Edits to an antibody Fv against a Salinibacter ruber DUF2188 domain-containing protein

The target was a DUF2188 domain-containing protein from Salinibacter ruber.

Target sequence: MSDRRVYDVSPDGEDGWEVKRRGNERATGNYDNKDDAIDSARGHAKGGNEGQIVIRGRDGKIQREHTYGDDPERRKG

Starting Fv, numbered sequentially along each chain: VH: QVQLVQSGAEMKKPGASVKVSCKASGYTFTDHYIHWVRQAPGQGLEWMGWINPNKGRTNYAQKFQDWVTMTRDTSINTAYMELRLRSDDTAVYYCARNDPLGGGFGAVDWGQGTLVTVSS VL: DIQMTQSPSFLSASVGDRVTITCRASQGISNYLAWYQQKPGKAPKLLIYAASSLERGVPSRFGGSGSGTEFTLTISSLQPEDFATYYCQQSLSRRLTFGPGTKVEIK

This is the structural model for those sequences.
């Protein structure tokens, strides 16, 4: 069904960032800088079928979301 | 599987420089930063710095700030550590990949080490 | 920088013994603490991350505990292959620091 790949950009350590595909135990990548983490997440989300990035602040709350490629959920709803 | 393969042992004199390579495979090279850690004979582990291969940004330990340069070549998935050598820089130099398990700035996958011997 | 200390520096033990190594950070590091095993001539090997989580493939006789400033590595029944040097490492700060190491030797 609607099984899009989701990459979270989340805090990691004191001032680091992780990119992690939702459902995975291991991070896709780790970065010292949020913009680099976002760039990586974007690259992974674009690298196949429908992908999404979810960007969080230092408090863990969602700040932004973006979907790339064909989004069956959006077409249906 | 993740592999970090380092260049071979070096013998140098004080005042020379050494450039150690670390070729990565088994993952997307630009997704994880590379630590450099050294170990003098009979001593503990000493962190030297890291490089983010994505854009080449570096962070050096204060002790090494004026002495080390870390670079990379993303076309061959290779990181480099160049150090201006002093007489007390004999050590095994390791590269290690950043922790993929969300452990902050930790190092998980390690190269085999490169012995650099400095003798006068 | 965050300073790390370990106790003891050296430990002499027999196969089958329970071994406990402690690590102390100079400031709170939450659970950002890793433990490594290193044998002579080899690179360090990650045993435990996030203070208490076992790395894949690490035997269950290894355990980690603690948070904040005090951490413990325990080997419940020491095996011949466990004679090595053990390091803790804080990973909270971008400027990493290692403990000085604990050498575990055969009695």
């Amino acid at each position: 069904m609607s099984d899009r790949r989701v990459y979270d950009v989340s805090p990691d350590g004191e001032d680091g960032w992780e990119v992690k595909r939702r459902g995975n135990e291991r991070a896709t990548g780790n970065y010292d800088n949020k913009d680099d983490a976002i760039d990586s997440a974007r690259g992974h989300a674009k690298g196949g079928n429908e992908g999404q990035i979810v960007i969080r602040g230092r408090d863990g709350k969602i700040q932004r979301e973006h979907t790339y490629g064909d989004d069956p959920e959006r077409r249906k709803g | 599987q993740v592999q970090l393969v380092q260049s071979g042992a070096e013998m140098k004199k004080p005042g020379a420089s050494v450039k150690v390579s670390c070729k990565a495979s088994g993952y997307t090279f630009t997704d994880h930063y590379i630590h450099w850690v050294r170990q003098a004979p009979g001593q503990g582990l000493e962190w030297m710095g890291w490089i983010n291969p994505n854009k080449g940004r570096t962070n050096y330990a204060q002790k090494f700030q004026d002495w080390v340069t870390m670079t990379r070549d993303t076309s061959i998935n290779t990181a480099y550590m160049e150090l201006r050598l002093r007489s007390d820089d004999t050590a095994v130099y390791y590269c290690a990949r950043n922790d993929p398990l969300g452990g902050g700035f930790g190092a998980v996958d390690w190269g085999q080490g490169t012995l650099v011997t400095v003798s006068s | 920088d965050i300073q790390m200390t370990q106790s003891p520096s050296f430990l002499s033990a027999s196969v089958g013994d329970r071994v406990t190594i402690t690590c102390r950070a100079s400031q709170g590091i939450s659970n950002y603490l890793a433990w490594y095993q290193q044998k002579p001539g080899k690179a360090p090997k990650l045993l435990i991350y996030a203070a208490s989580s076992l790395e894949r493939g690490v035997p269950s006789r290894f355990g980690g505990s603690g948070s904040g400033t005090e951490f413990t590595l325990t080997i419940s029944s020491l095996q011949p292959e466990d004679f090595a040097t053990y390091y803790c490492q804080q990973s909270l700060s971008r400027r990493l620091t290692f403990g000085p190491g604990t050498k575990v030797e055969i009695k």

All structures and outcomes described here were computed, and none was confirmed by experiment.

Step 1 made the edit heavy Tyr33→Trp in CDR-H1, where the tyrosine rested against target Tyr31. Predicted affinity fell sharply relative to the starting design, which remained the reference. The variant could not be placed reliably on the target, perhaps because the larger indole did not fit the space beside target Tyr31.

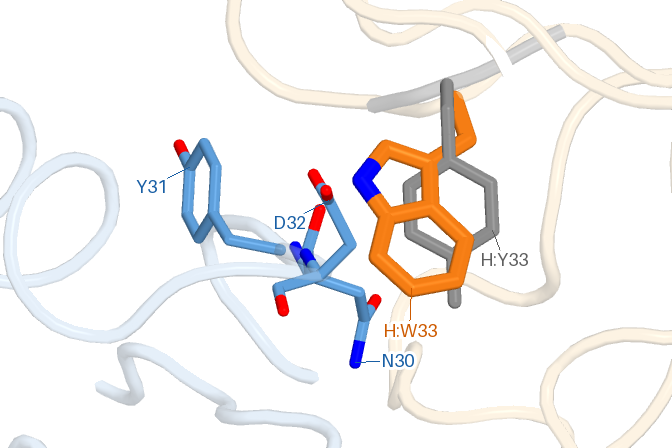
Heavy Tyr33→Trp overlaid on the reference pose, with the old side chain gray, the new one orange, and target Asn30, Tyr31 and Asp32 blue. Here and below, any dashes link polar atoms that lie close in one sampled model; the description keeps to bonds found in a majority of the models.

In step 2, heavy Gly104→Tyr altered a CDR-H3 residue whose backbone hydrogen-bonded to target Asp12. Computed binding went down. The resulting pose was uncertain, but a bulky ring in place of glycine may have restricted the loop.

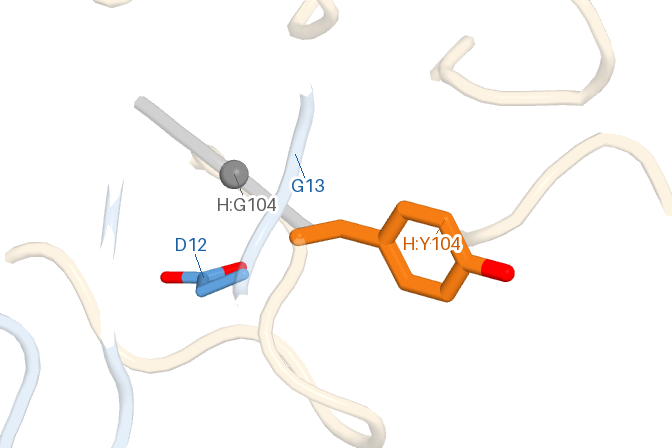
Heavy Gly104→Tyr beside target Asp12 and Gly13.

Step 3 combined heavy Gly102→Lys in CDR-H3 with light Ser93→Ala in CDR-L3. The glycine had grazed target Asp12 and Glu18, and the serine target Glu14. The modelled interaction became much weaker. No dependable pose emerged, and those faint original contacts did not explain the loss or single out either edit.

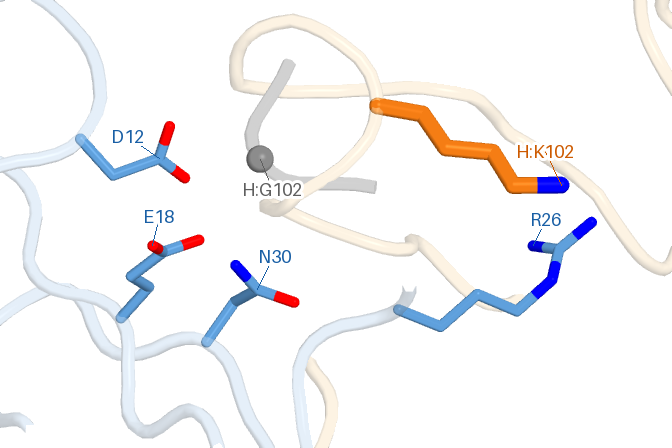
Heavy Gly102→Lys overlaid on the reference pose, with target Asp12, Glu18, Arg26 and Asn30.

Step 4 introduced heavy Asn54→Lys in CDR-H2 and heavy Leu101→Lys in CDR-H3. The asparagine had marginal contact with target Asp36, while the leucine lay against target Arg26. The pair was predicted to destabilize the complex. The new contacts were unresolved, although repulsion between heavy Lys101 and target Arg26 was one possible cause.

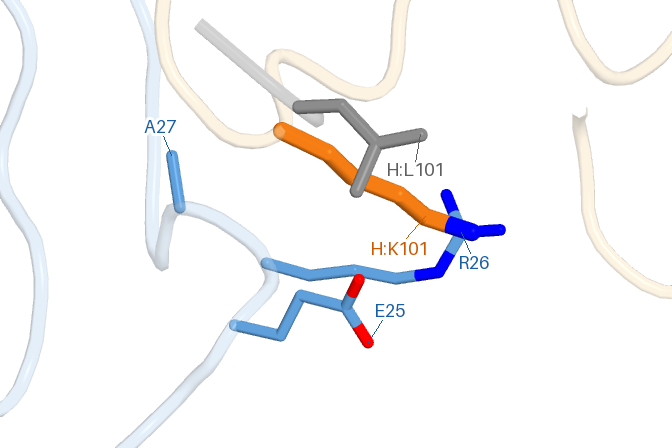
Heavy Leu101→Lys overlaid on the reference pose, with target Glu25, Arg26 and Ala27.

Step 5 paired heavy Gly102→Ala, at the fringe of target Asp12 and Glu18, with light Tyr32→Lys in CDR-L1. The tyrosine had leaned on target Gly13 and hydrogen-bonded to its backbone. Computed binding went down steeply. Without a trustworthy pose, the effect of removing that ring could not be separated from that of adding a methyl group to CDR-H3.

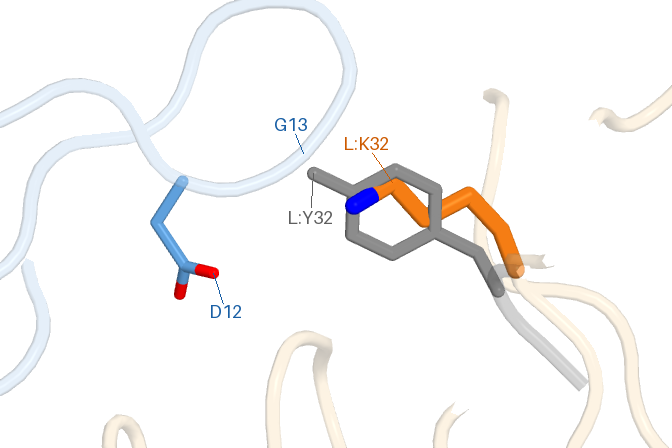
Light Tyr32→Lys overlaid on the reference pose, with target Asp12 and Gly13.

In step 6, light Arg94→Tyr replaced a CDR-L3 residue that only brushed target Asp15 and Asp32. A large fall in predicted affinity followed, leaving the starting design as the reference. The variant had no well-defined placement. The arginine's positive charge may have attracted these aspartates even without close contact.

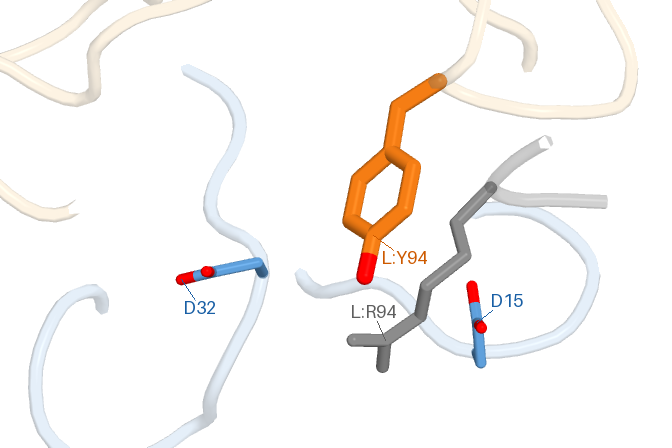
Light Arg94→Tyr with target Asp15 and Asp32.

Step 7 made two CDR-H3 edits, heavy Asp99→Gln and heavy Ala107→Pro. The aspartate had scarcely reached target Asn30, and the alanine had no consistent target contact. The modelled interaction got stronger, and this variant became the reference. The pose shifted, with heavy Gln99 just reaching target Arg26 and heavy Pro107 making no lasting contact. Light Tyr32 gained a hydrogen bond to target Asp12, and light Arg94 settled against target Asp32. Removing a negative charge near an acidic surface, or stiffening the loop with proline, could have been responsible.

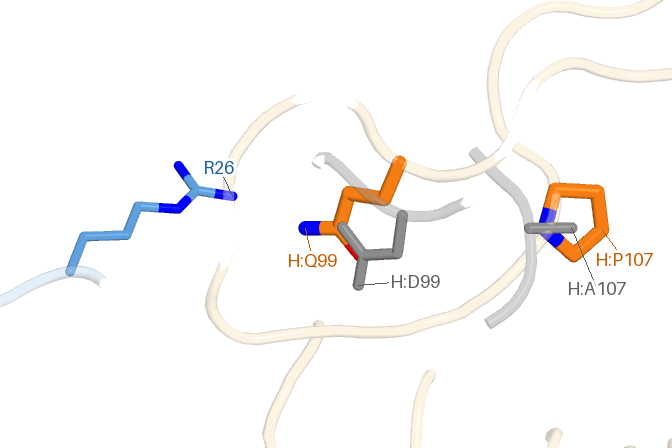
Heavy Asp99→Gln and heavy Ala107→Pro with target Arg26, the earlier binder overlaid on the new pose.

Step 8 joined heavy Leu101→Gln with light Tyr32→Lys. The leucine now only skimmed target Arg26, while the tyrosine lay against target Asp12 and Gly13 and hydrogen-bonded to both. Predicted affinity rose, and both edits were carried forward. Heavy Gln101 rested on target Arg26 and hydrogen-bonded to it, light Lys32 formed a salt bridge with target Asp12, and light Gln27 gained a hydrogen bond to target Glu14. Either new side chain may have helped by complementing its charged neighbour. The contrast with step 5 suggested that the accompanying edit or the shifted pose mattered.

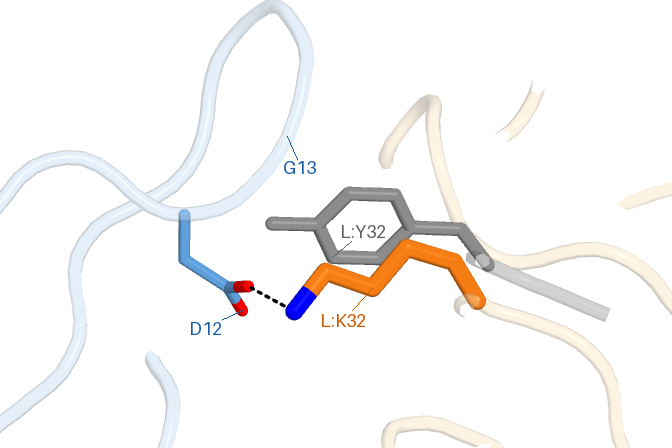
Light Tyr32→Lys beside target Asp12 and Gly13.

Step 9 tested heavy Asn52→Ile in CDR-H2, where the asparagine hydrogen-bonded to target Asp36, and light Lys32→Arg, at the salt bridge to target Asp12. Together they were predicted to destabilize the complex greatly. The arginine kept the bridge, but the isoleucine hardly met target Asp36. Light Leu92 also lost its backbone hydrogen bond with target Glu14, and light Arg94 its packing against target Asp15. Depriving target Asp36 of a polar partner and disturbing CDR-L3 were both plausible causes.

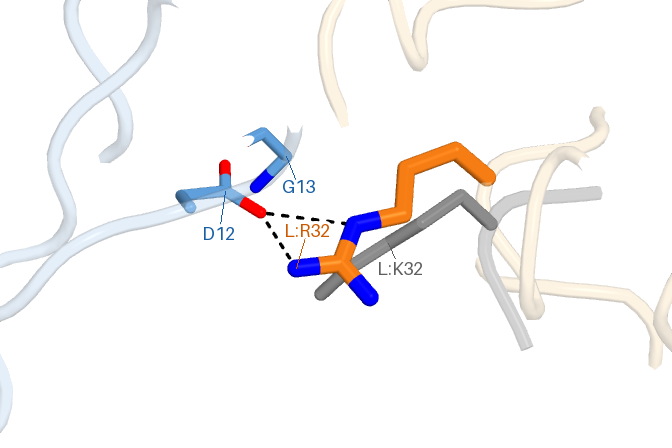
Light Lys32→Arg beside target Asp12 and Gly13.

In step 10, heavy Gly102→Ser changed a residue whose backbone now hydrogen-bonded to target Arg26 and Ala27. Computed binding stayed about level, and the reference was retained. In a shifted pose, the serine hydrogen-bonded to target Glu18, and heavy Asp31 to target Tyr31 and His44. Hydrogen bonds from heavy Gly103 to target Asn30 and from light Gln27 to target Glu14 disappeared, so gains and losses apparently cancelled.

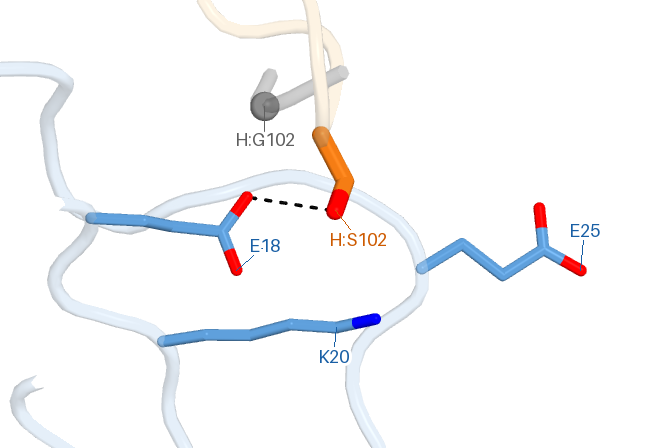
Heavy Gly102→Ser with target Glu18, Lys20 and Glu25, the earlier binder overlaid on the new pose.

Step 11 comprised heavy Lys55→Asp in CDR-H2 and light Ser93→Asp. The lysine had formed a salt bridge with target Asp36, and the serine had lightly touched target Glu14 and Asp15. Predicted affinity fell substantially. No reliable arrangement was found, but both edits put negative charge near target carboxylates, making repulsion a likely contributor.

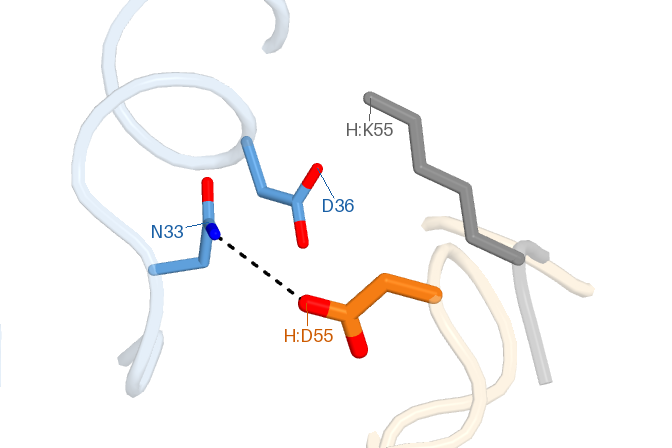
Heavy Lys55→Asp with target Asn33 and Asp36.

Step 12 coupled heavy Gly102→Ala, at the backbone hydrogen bonds to target Arg26 and Ala27, with heavy Pro107→Leu, at a position without persistent target contact. The modelled interaction got far weaker. The pose was indeterminate, and either edit might have changed the shape of CDR-H3.

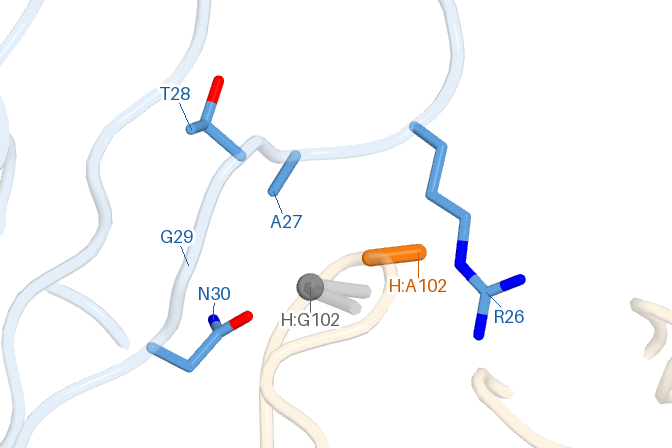
Heavy Gly102→Ala overlaid on the reference pose, with target Arg26 through Asn30.

In step 13, heavy Phe105→Asp replaced a CDR-H3 ring that sat against target Asn30. This edit was predicted to destabilize the complex severely. New contacts could not be assigned, but it probably both removed useful packing and brought an unfavorable charge to an acidic surface.

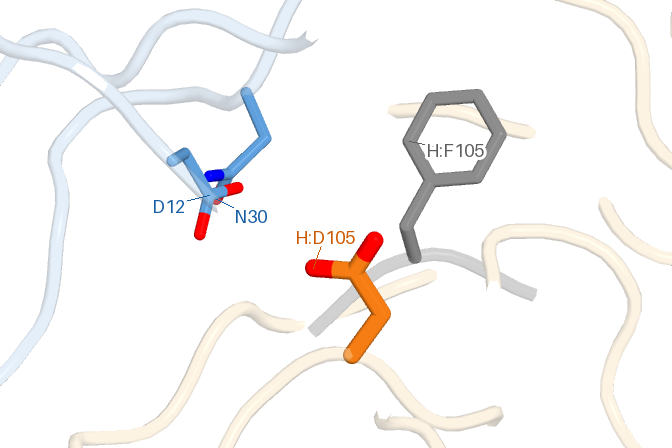
Heavy Phe105→Asp with target Asp12 and Asn30.

Step 14 made the edit light Leu92→Glu in CDR-L3. The leucine had packed against target Gly13 and Glu14 and shared a backbone hydrogen bond with the latter. Computed binding went up, and the variant became the reference. The glutamate kept the Gly13 packing and the backbone bond, and added a hydrogen bond to the backbone of target Glu14. Neighbouring light Ser93 gained packing and a hydrogen bond with that same residue. These additions apparently outweighed the closeness of the two negative charges.

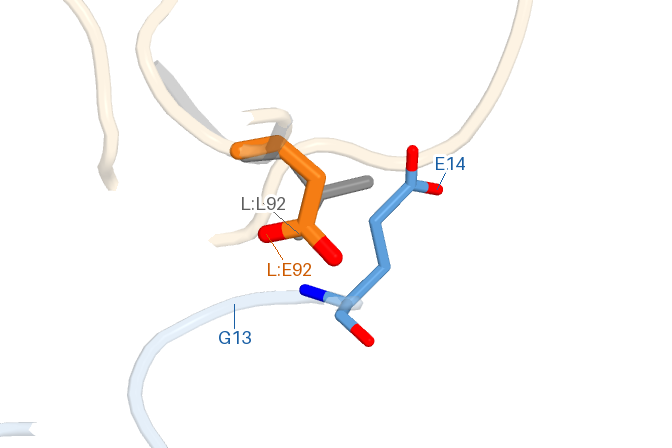
Light Leu92→Glu beside target Gly13 and Glu14.

Step 15 combined heavy Asn52→Tyr with heavy Gly102→Ala. The asparagine had hydrogen-bonded to target Asp36, and the glycine backbone to target Arg26. Predicted affinity fell by a wide margin. The tyrosine merely packed against target Asp36, and the alanine made only glancing contact with target Arg26, Ala27 and Asn30. Heavy Gln101 lost its hold on target Arg26, and the backbone hydrogen bond to target Asn30 passed from heavy Gly103 to Gly104. Lost polar contacts in either loop could have accounted for the decline.

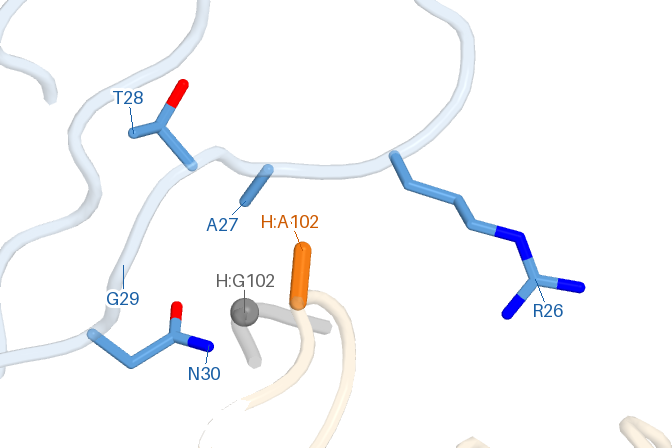
Heavy Gly102→Ala with target Arg26 through Asn30.

The best design overall came from step 14, with predicted binding far stronger than at the start. It carried heavy Asp99→Gln, Leu101→Gln and Ala107→Pro, together with light Tyr32→Lys and Leu92→Glu.

Final Fv: VH: QVQLVQSGAEMKKPGASVKVSCKASGYTFTDHYIHWVRQAPGQGLEWMGWINPNKGRTNYAQKFQDWVTMTRDTSINTAYMELRLRSDDTAVYYCARNQPQGGGFGPVDWGQGTLVTVSS VL: DIQMTQSPSFLSASVGDRVTITCRASQGISNKLAWYQQKPGKAPKLLIYAASSLERGVPSRFGGSGSGTEFTLTISSLQPEDFATYYCQQSESRRLTFGPGTKVEIK

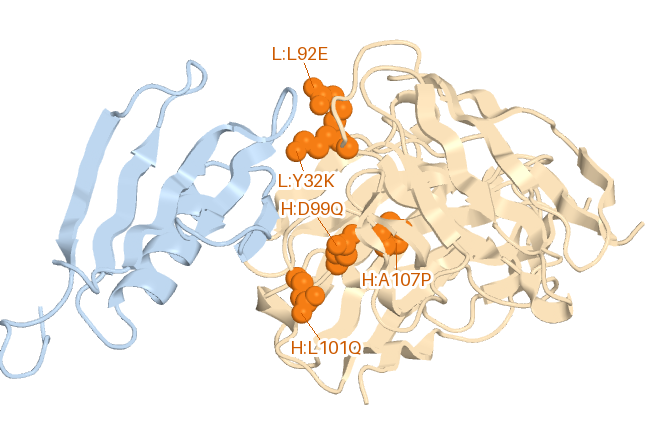
The whole final complex, with the target pale blue, the binder pale orange and side chains that differ from the start as orange spheres.

Overall, the predictions favored positive and hydrogen-bonding side chains against this largely acidic site. Heavy Lys55 and Arg57 formed salt bridges with target Asp36, which also hydrogen-bonded to the amide of heavy Asn52, while light Lys32 and Arg94 paired with target Asp12. Aromatic rings supplied packing, with heavy Tyr33 and Trp50 against target Asp32 and heavy Phe105 against target Asn30. Target Arg26 was met by neutral polar partners, heavy Gln101 and light Tyr49, and by the backbone of heavy Gly102. Heavy Gln99 and Pro107 were favored as a pair, and glutamate was favored at light position 92, where it could reach the target backbone.

The predictions argued against tryptophan at heavy position 33, aspartate at heavy 105, and tyrosine at heavy 104 or light 94. On the less certain evidence of paired edits, they also disfavored larger, more hydrophobic residues at heavy 52, lysines at heavy 54 and 101, aspartates at heavy 55 and light 93, and alanine or lysine at heavy 102, where serine was tolerated.